# Reading a nanobody interface, mutant by mutant

Our target is ribosomal RNA large subunit methyltransferase H from Holospora.

Target sequence: MIRWTIYAGGKIKSPWDDVCKTYLKRLGSLVVLQEIEGKQWKRIIKLKSQIWVVLDHKGVQYSSQDLWKKLDTLMPHHLCFFIGESYGIPEYILDQSNEMWSFGLMTWPHIFARAMLLEQLYRKILAQTNHPYSCT

Starting nanobody, numbered sequentially along the chain: EVQLVESGGGLVQPGRSLTLSCAASGSVDSLHAMGWYRQAPGKQRELVAAIRSGETTYADSVKGRFTISRDNAKNSIYLQMNSLRPEDTALYYCARLFNRGGPARFWGQGTQVTVSS

Folding the sequences together gives this model.
Amino acid sequence: MIRWTIYAGGKIKSPWDDVCKTYLKRLGSLVVLQEIEGKQWKRIIKLKSQIWVVLDHKGVQYSSQDLWKKLDTLMPHHLCFFIGESYGIPEYILDQSNEMWSFGLMTWPHIFARAMLLEQLYRKILAQTNHPYSCT
Amino acid sequence: EVQLVESGGGLVQPGRSLTLSCAASGSVDSLHAMGWYRQAPGKQRELVAAIRSGETTYADSVKGRFTISRDNAKNSIYLQMNSLRPEDTALYYCARLFNRGGPARFWGQGTQVTVSS
Repeated sequence: MIRWTIYAGGKIKSPWDDVCKTYLKRLGSLVVLQEIEGKQWKRIIKLKSQIWVVLDHKGVQYSSQDLWKKLDTLMPHHLCFFIGESYGIPEYILDQSNEMWSFGLMTWPHIFARAMLLEQLYRKILAQTNHPYSCT
Repeated sequence: EVQLVESGGGLVQPGRSLTLSCAASGSVDSLHAMGWYRQAPGKQRELVAAIRSGETTYADSVKGRFTISRDNAKNSIYLQMNSLRPEDTALYYCARLFNRGGPARFWGQGTQVTVSS
């Protein structure tokens, strides 16, 4: 069952797509990532059970542990993450969004934001199994 | 699109109570955070209270006196203001937030509350 959907603006190339592919394989069916361009943004329709989360430097910052707690508080909702490209997130998405999160005060290229999000989701899953990689 | 319409403001005596209402229309549901802000003359707009899915946040200056609540069937939020003080005099705005206490995305027009003898 898909728990997390990532809508990411634009496409990424090697080697950065390899990093994301590695985490996507590890997360398996829990995560789907879709690369979105242009008019495709307007085809994304919000379902009532979904929580939409925009990743933006103006959002709330969490430690890894606090992020994992936040993910738990938002269960059992389907989380949809939105990562913009050069032109940011369309108003249509922002208007419907429930949350805005930040990986820090610095602006990051969208390719790093994808990898950082996927890595945090993977660590969240490993933390549930007490795997050593999840240590903070 | 989201529209927010406040009502219930007015002139009241110190120590009395008042209830503000805000009706939301458009893309707003119980999973969106909503809240009340206020702006007194010459001061910055400040968060008063916020709510999402039953969880609430209050400014220290109003804890114990103000209560935010939500009616999902009417798509409305309320601010019950008890033990009103002259310092509570302000223009009160309804807002739809990203997070409880986070940045606001949509604002109402505001409703005036004046606490005076």

Every structure and outcome here is a computer prediction, and none comes from an experiment.

## CDR2 and CDR3 around target E99

We begin with R52Y, N99M and R105M, and the predicted affinity comes out far behind that of the starting design. Originally, binder R52 forms a salt bridge with target E99, and binder N99 hydrogen-bonds to that same glutamate. Binder R105 pairs with target E91 and D95.

The mutant cannot be placed reliably on the target. Taking polar partners away from an acidic surface is a plausible cause, but we cannot apportion the blame.

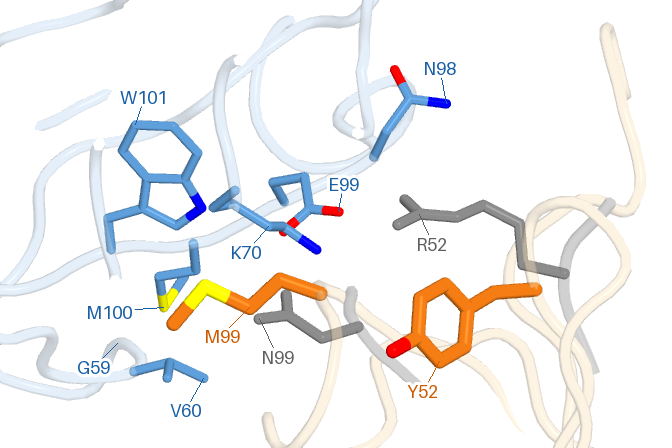
Binder N99M and R52Y are laid onto the earlier pose near target V60, K70 and E99, with old side chains gray, new ones orange and target residues blue. Each close-up shows one of several predicted models, with close polar atoms joined by dashes; a bond that most other predictions lack is treated as absent in the text.

Back on the starting design, we try N99G, and modelled binding drops steeply. The asparagine rests against target V60 and E99, and hydrogen-bonds to E99 and the backbone of target M100. Glycine has no side chain to offer, and no convincing complex emerges. In this background, the asparagine seems to help hold CDR3 in place.

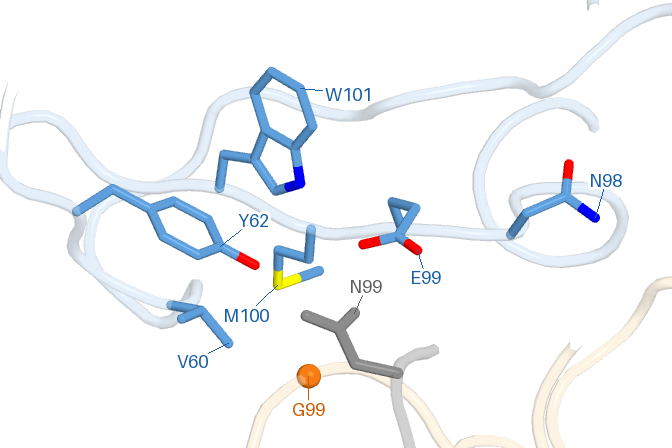
Binder N99G is laid onto the earlier pose beside target V60, E99 and M100.

Our model suggests that F98M with R100L enhances recognition of the target. Binder F98 lies across target L94, S97, E99 and M100, whereas the methionine touches only M100. Binder position 100 has no lasting contact as either arginine or leucine.

Nearby, binder N99 shifts its packing from target E99 to M100, and binder H32 stops packing against target Q96. A flexible methionine may let the loop settle differently, but the contacts do not explain the gain. Both mutations go into the running best.

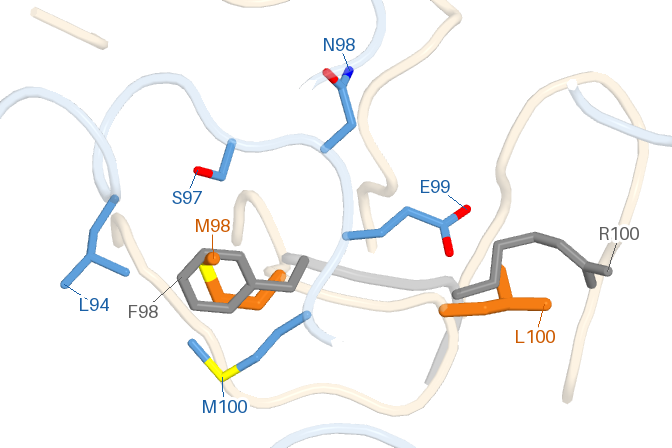
Binder F98M and R100L appear with target L94, S97, E99 and M100.

## The loops along target Q96 to M100

The predicted affinity conferred by D29E, H32Y and R52Y exceeds that of the running best. Binder residue 29 only grazes target K48, before and after. Binder Y32 keeps the histidine's hydrogen bond to the target Q96 backbone, trades a bond to target N98 for one to K46, and spreads its larger ring over Q96, S97 and N98.

Binder Y52 replaces the salt bridge to target E99 with a hydrogen bond, and removes a positive charge from beside target K70. Broader packing and less repulsion could both contribute. We carry all three mutations forward.

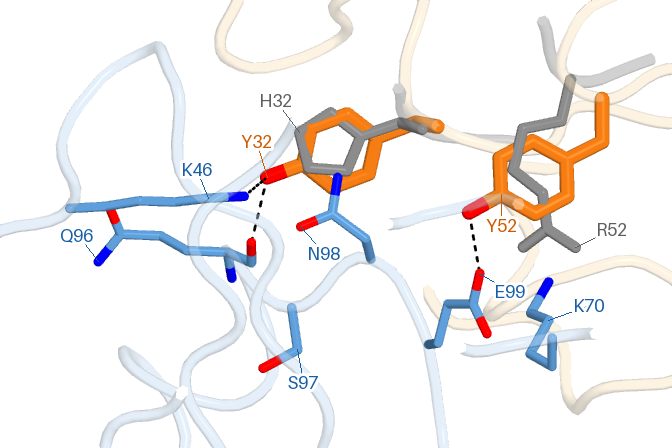
Binder H32Y and R52Y appear with target K46, K70, Q96, N98 and E99.

Now N99G returns, and its computed affinity, set against the running best, comes out ahead. Glycine gives up packing against target V60 and E99 and hydrogen bonds to target Y62 and E99, but keeps a backbone-to-backbone bond with target N98. Binder M98 gains a similar bond with target M100, and binder L31 reaches target I51, although binder R96 loses its bond to the target S97 backbone.

Perhaps glycine lets the main chains pair more closely. The same mutation is very costly in the starting design, so its effect depends on the surrounding sequence. G99 joins the running best.

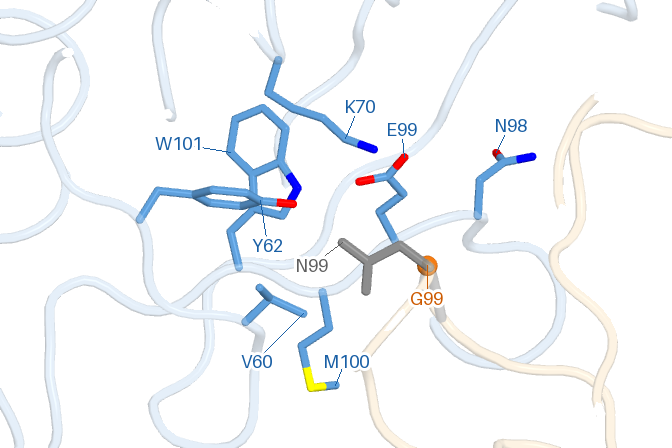
Binder N99G appears with target V60, Y62, N98, E99 and M100.

We try Y32H, G99N and F106Y together, and binding falls sharply, per the model. No dependable arrangement is found, so we can only list what is at stake: binder Y32's bond to target K46, the backbone pairing around binder G99, and binder F106's packing against target D95. Their individual shares are unclear, and the running best stands.

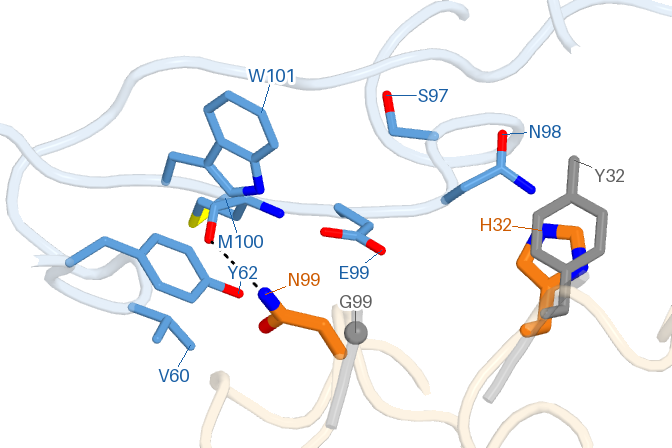
Binder Y32H and G99N appear with target V60, Y62, S97, N98 and E99.

Our model suggests that Y32L with M98E severely hinders recognition, leaving the docking uncertain. Leucine lacks the tyrosine's ability to bond with target K46. Glutamate brings a negative charge to where binder M98 lies against target E99 and M100, so repulsion is a reasonable suspicion. We keep neither mutation.

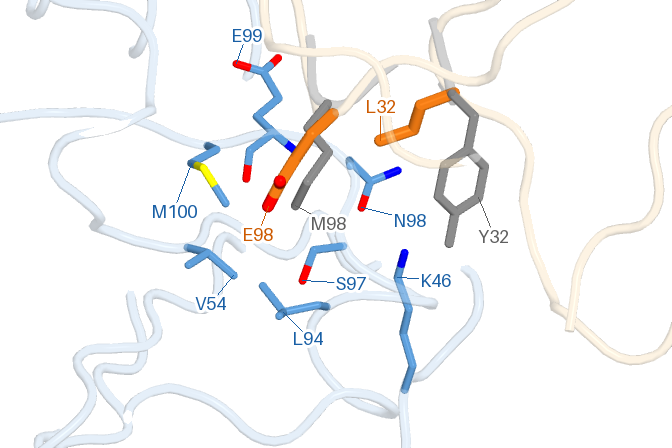
Binder Y32L and M98E are laid onto the earlier pose near target K46, E99 and M100.

## Target D95 and its neighbors

The modelled affinity with F106K trails that of the running best. Binder F106 leans on target D95, and you might expect a lysine to pair with that aspartate. Yet it finds no stable partner, and binder R105 also stops packing against D95. The ring may support this corner in a way a flexible chain cannot, so F106 stays.

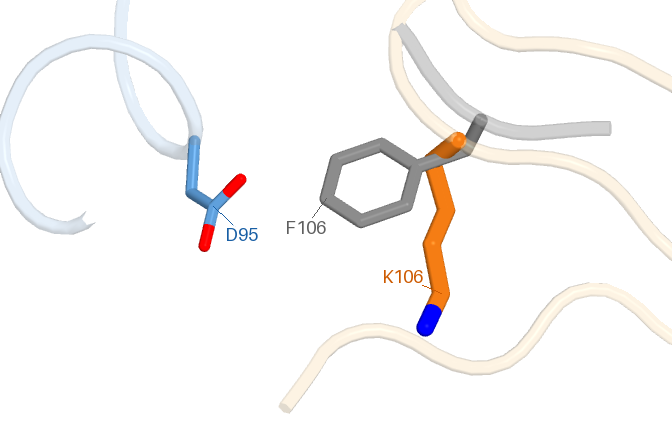
Binder F106K appears beside target D95.

For E29D, Y32H and M98Y, predicted affinity comes out about even with the running best. Neither acid at binder position 29 holds on to the target. Histidine loses the bond to target K46 and some packing, while binder Y98 covers target L94, S97, E99 and M100, bonding to the backbone of L94 instead of M100. Gains may offset losses, or each change may matter little. The running best is unchanged.

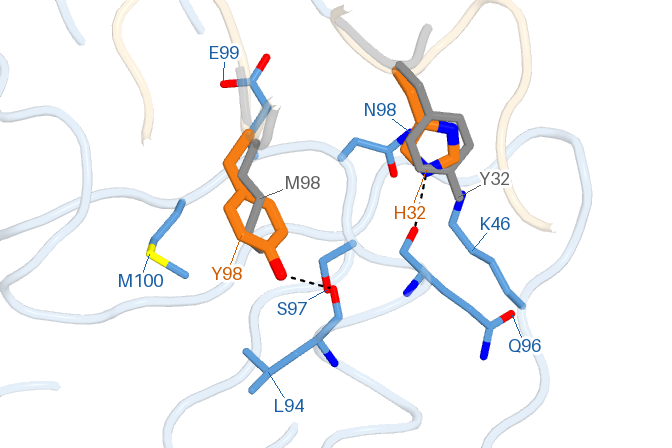
Binder M98Y and Y32H appear with target K46, L94, Q96, N98 and M100.

## CDR3 beside target V60 and M100

We try P103I, and computed binding drops. Both proline and isoleucine touch target M100, but binder R105 loses its packing against target D95. Proline restricts the backbone, so it may help set the shape of the loop. We retain it.

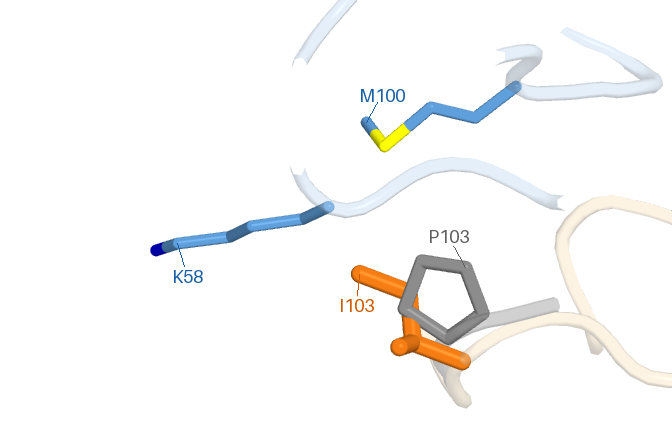
Binder P103I appears with target K58 and M100.

Our model suggests that G102R greatly hinders recognition. Binder G102 merely brushes target V60, yet with arginine there the complex has no trustworthy geometry. A long, charged side chain may not fit, or the loop may need a turn that glycine makes easily. G102 stays.

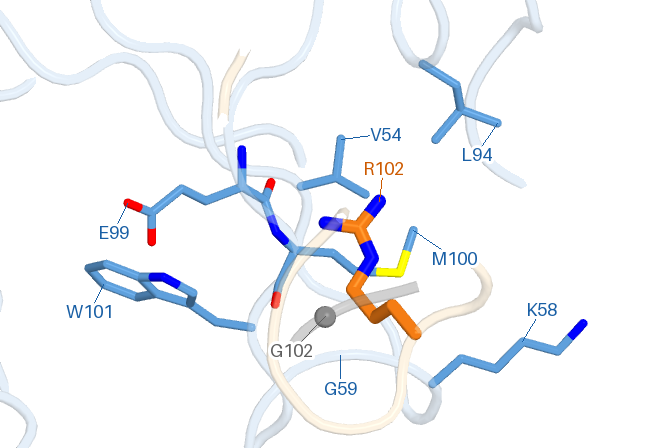
Binder G102R is laid onto the earlier pose near target V54, K58, G59 and M100.

## CDR1 and the base of CDR3

The predicted affinity conferred by Y32H, Y52N and R105Y trails that of the running best by a wide margin. The original tyrosines hydrogen-bond to target K46 and E99, which shorter residues may not reach. Tyrosine at binder position 105 cannot reproduce the salt bridges to target E91 and D95. Without a reliable structure these remain possibilities, and we set the mutant aside.

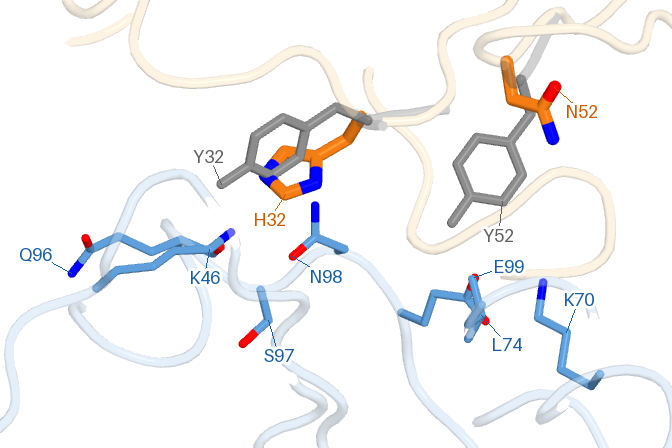
Binder Y32H and Y52N are laid onto the earlier pose near target K46, K70, Q96 and E99.

With L31H, P103Y and R105S, computed affinity comes out far behind the running best. Binder H31 preserves leucine's contacts with target I51, H77 and N98, and binder Y103 still touches target M100. Binder S105, however, loses the arginine's hold on target E91, L94 and D95. That makes R105S the leading suspect, though the lost proline could matter too. None is kept.

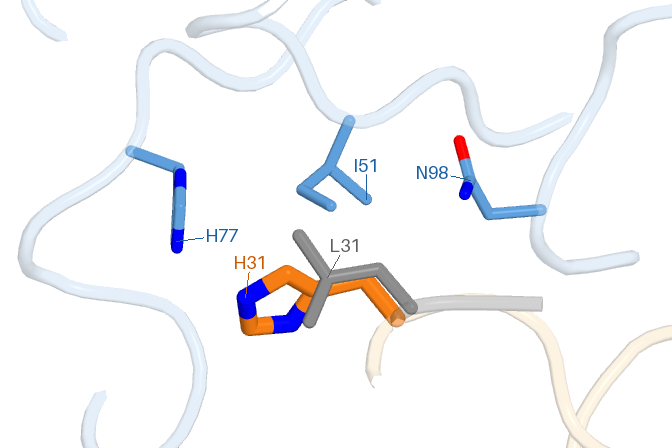
Binder L31H appears with target I51, H77 and N98.

We try Y32F, and binding holds roughly steady, per the model. The hydrogen bonds to target K46 and the Q96 backbone disappear, while the ring still lies against target Q96 and N98. This suggests that packing matters more here than the hydroxyl. The running best keeps Y32.

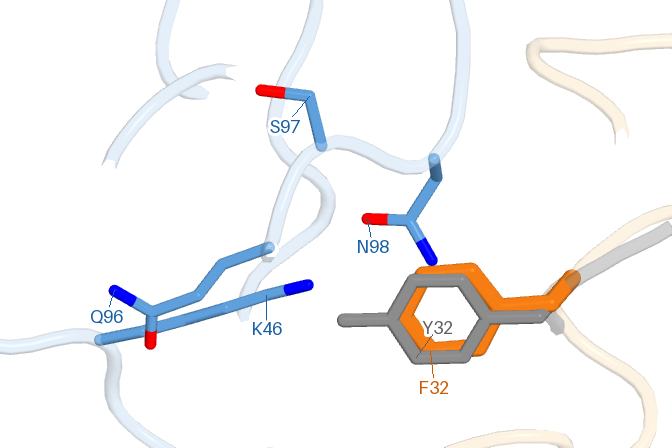
Binder Y32F appears with target K46, Q96, S97 and N98.

Our model suggests that R105G strongly hinders recognition, with no clear bound position remaining. Arginine offers its charged tip to target E91 and D95 and packs against L94, and glycine can do neither. This mutation isolates binder position 105, although added backbone flexibility may contribute alongside the lost contacts. R105 stays.

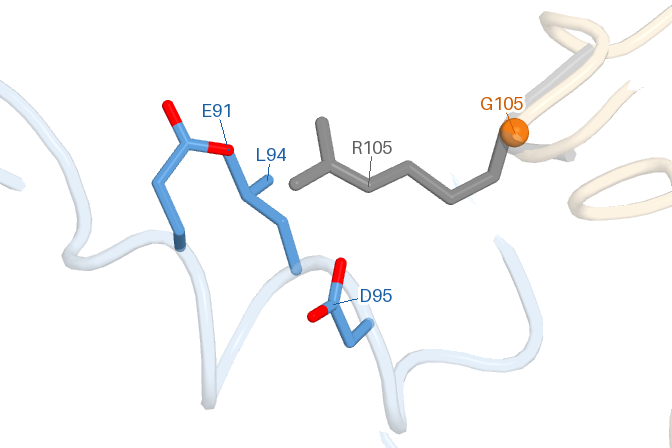
Binder R105G is laid onto the earlier pose beside target E91, L94 and D95.

The expected affinity with L31N about equals that of the running best. Asparagine lets go of target H77, but still touches target I51 and keeps the backbone hydrogen bond to target N98. A main-chain bond needs no particular side chain, which may explain the tolerance. We retain L31.

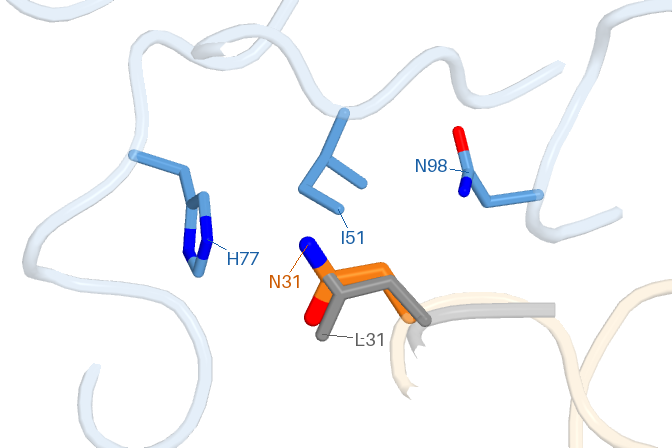
Binder L31N appears with target I51, H77 and N98.

## The whole interface

The best design overall carries D29E, H32Y, R52Y, F98M, N99G and R100L. Its interface is confidently modelled, and its predicted binding is far better than that of the start.

Its sequence: EVQLVESGGGLVQPGRSLTLSCAASGSVESLYAMGWYRQAPGKQRELVAAIYSGETTYADSVKGRFTISRDNAKNSIYLQMNSLRPEDTALYYCARLMGLGGPARFWGQGTQVTVSS

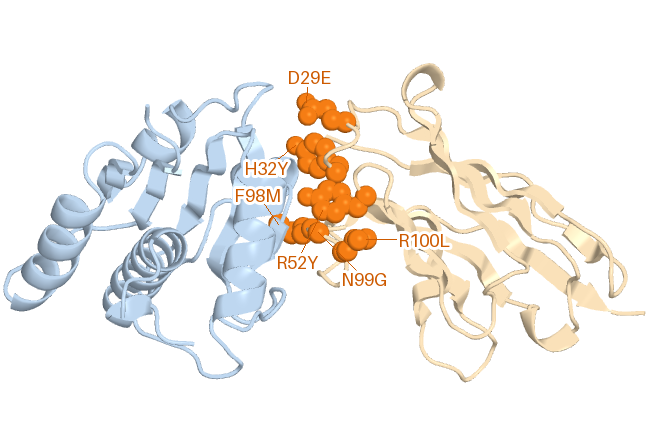
The whole complex shows the target in pale blue and the binder in pale orange, with side chains that differ from the start as orange spheres.

So what does this target want? The predictions favor arginine at binder position 105, facing the acidic target E91 and D95, with F106 alongside. They favor a CDR3 that pairs its backbone with target N98 and M100, using methionine at binder position 98 and glycine at 99. That glycine is favored only in the already mutated background. Binder G102 and P103 appear to support the loop's fit.

Outside CDR3, the predictions favor an aromatic ring at binder position 32 against target Q96 and N98, with the hydroxyl optional. A neutral hydrogen-bonding tyrosine at binder position 52 suits target E99 and K70, although its contribution is never isolated. Binder position 31 accepts leucine or asparagine, and position 29 hardly engages the target.

The predictions argue against replacing binder R105, putting arginine at 102, isoleucine at 103 or lysine at 106, and, less certainly, placing an acid at 98 beside target E99.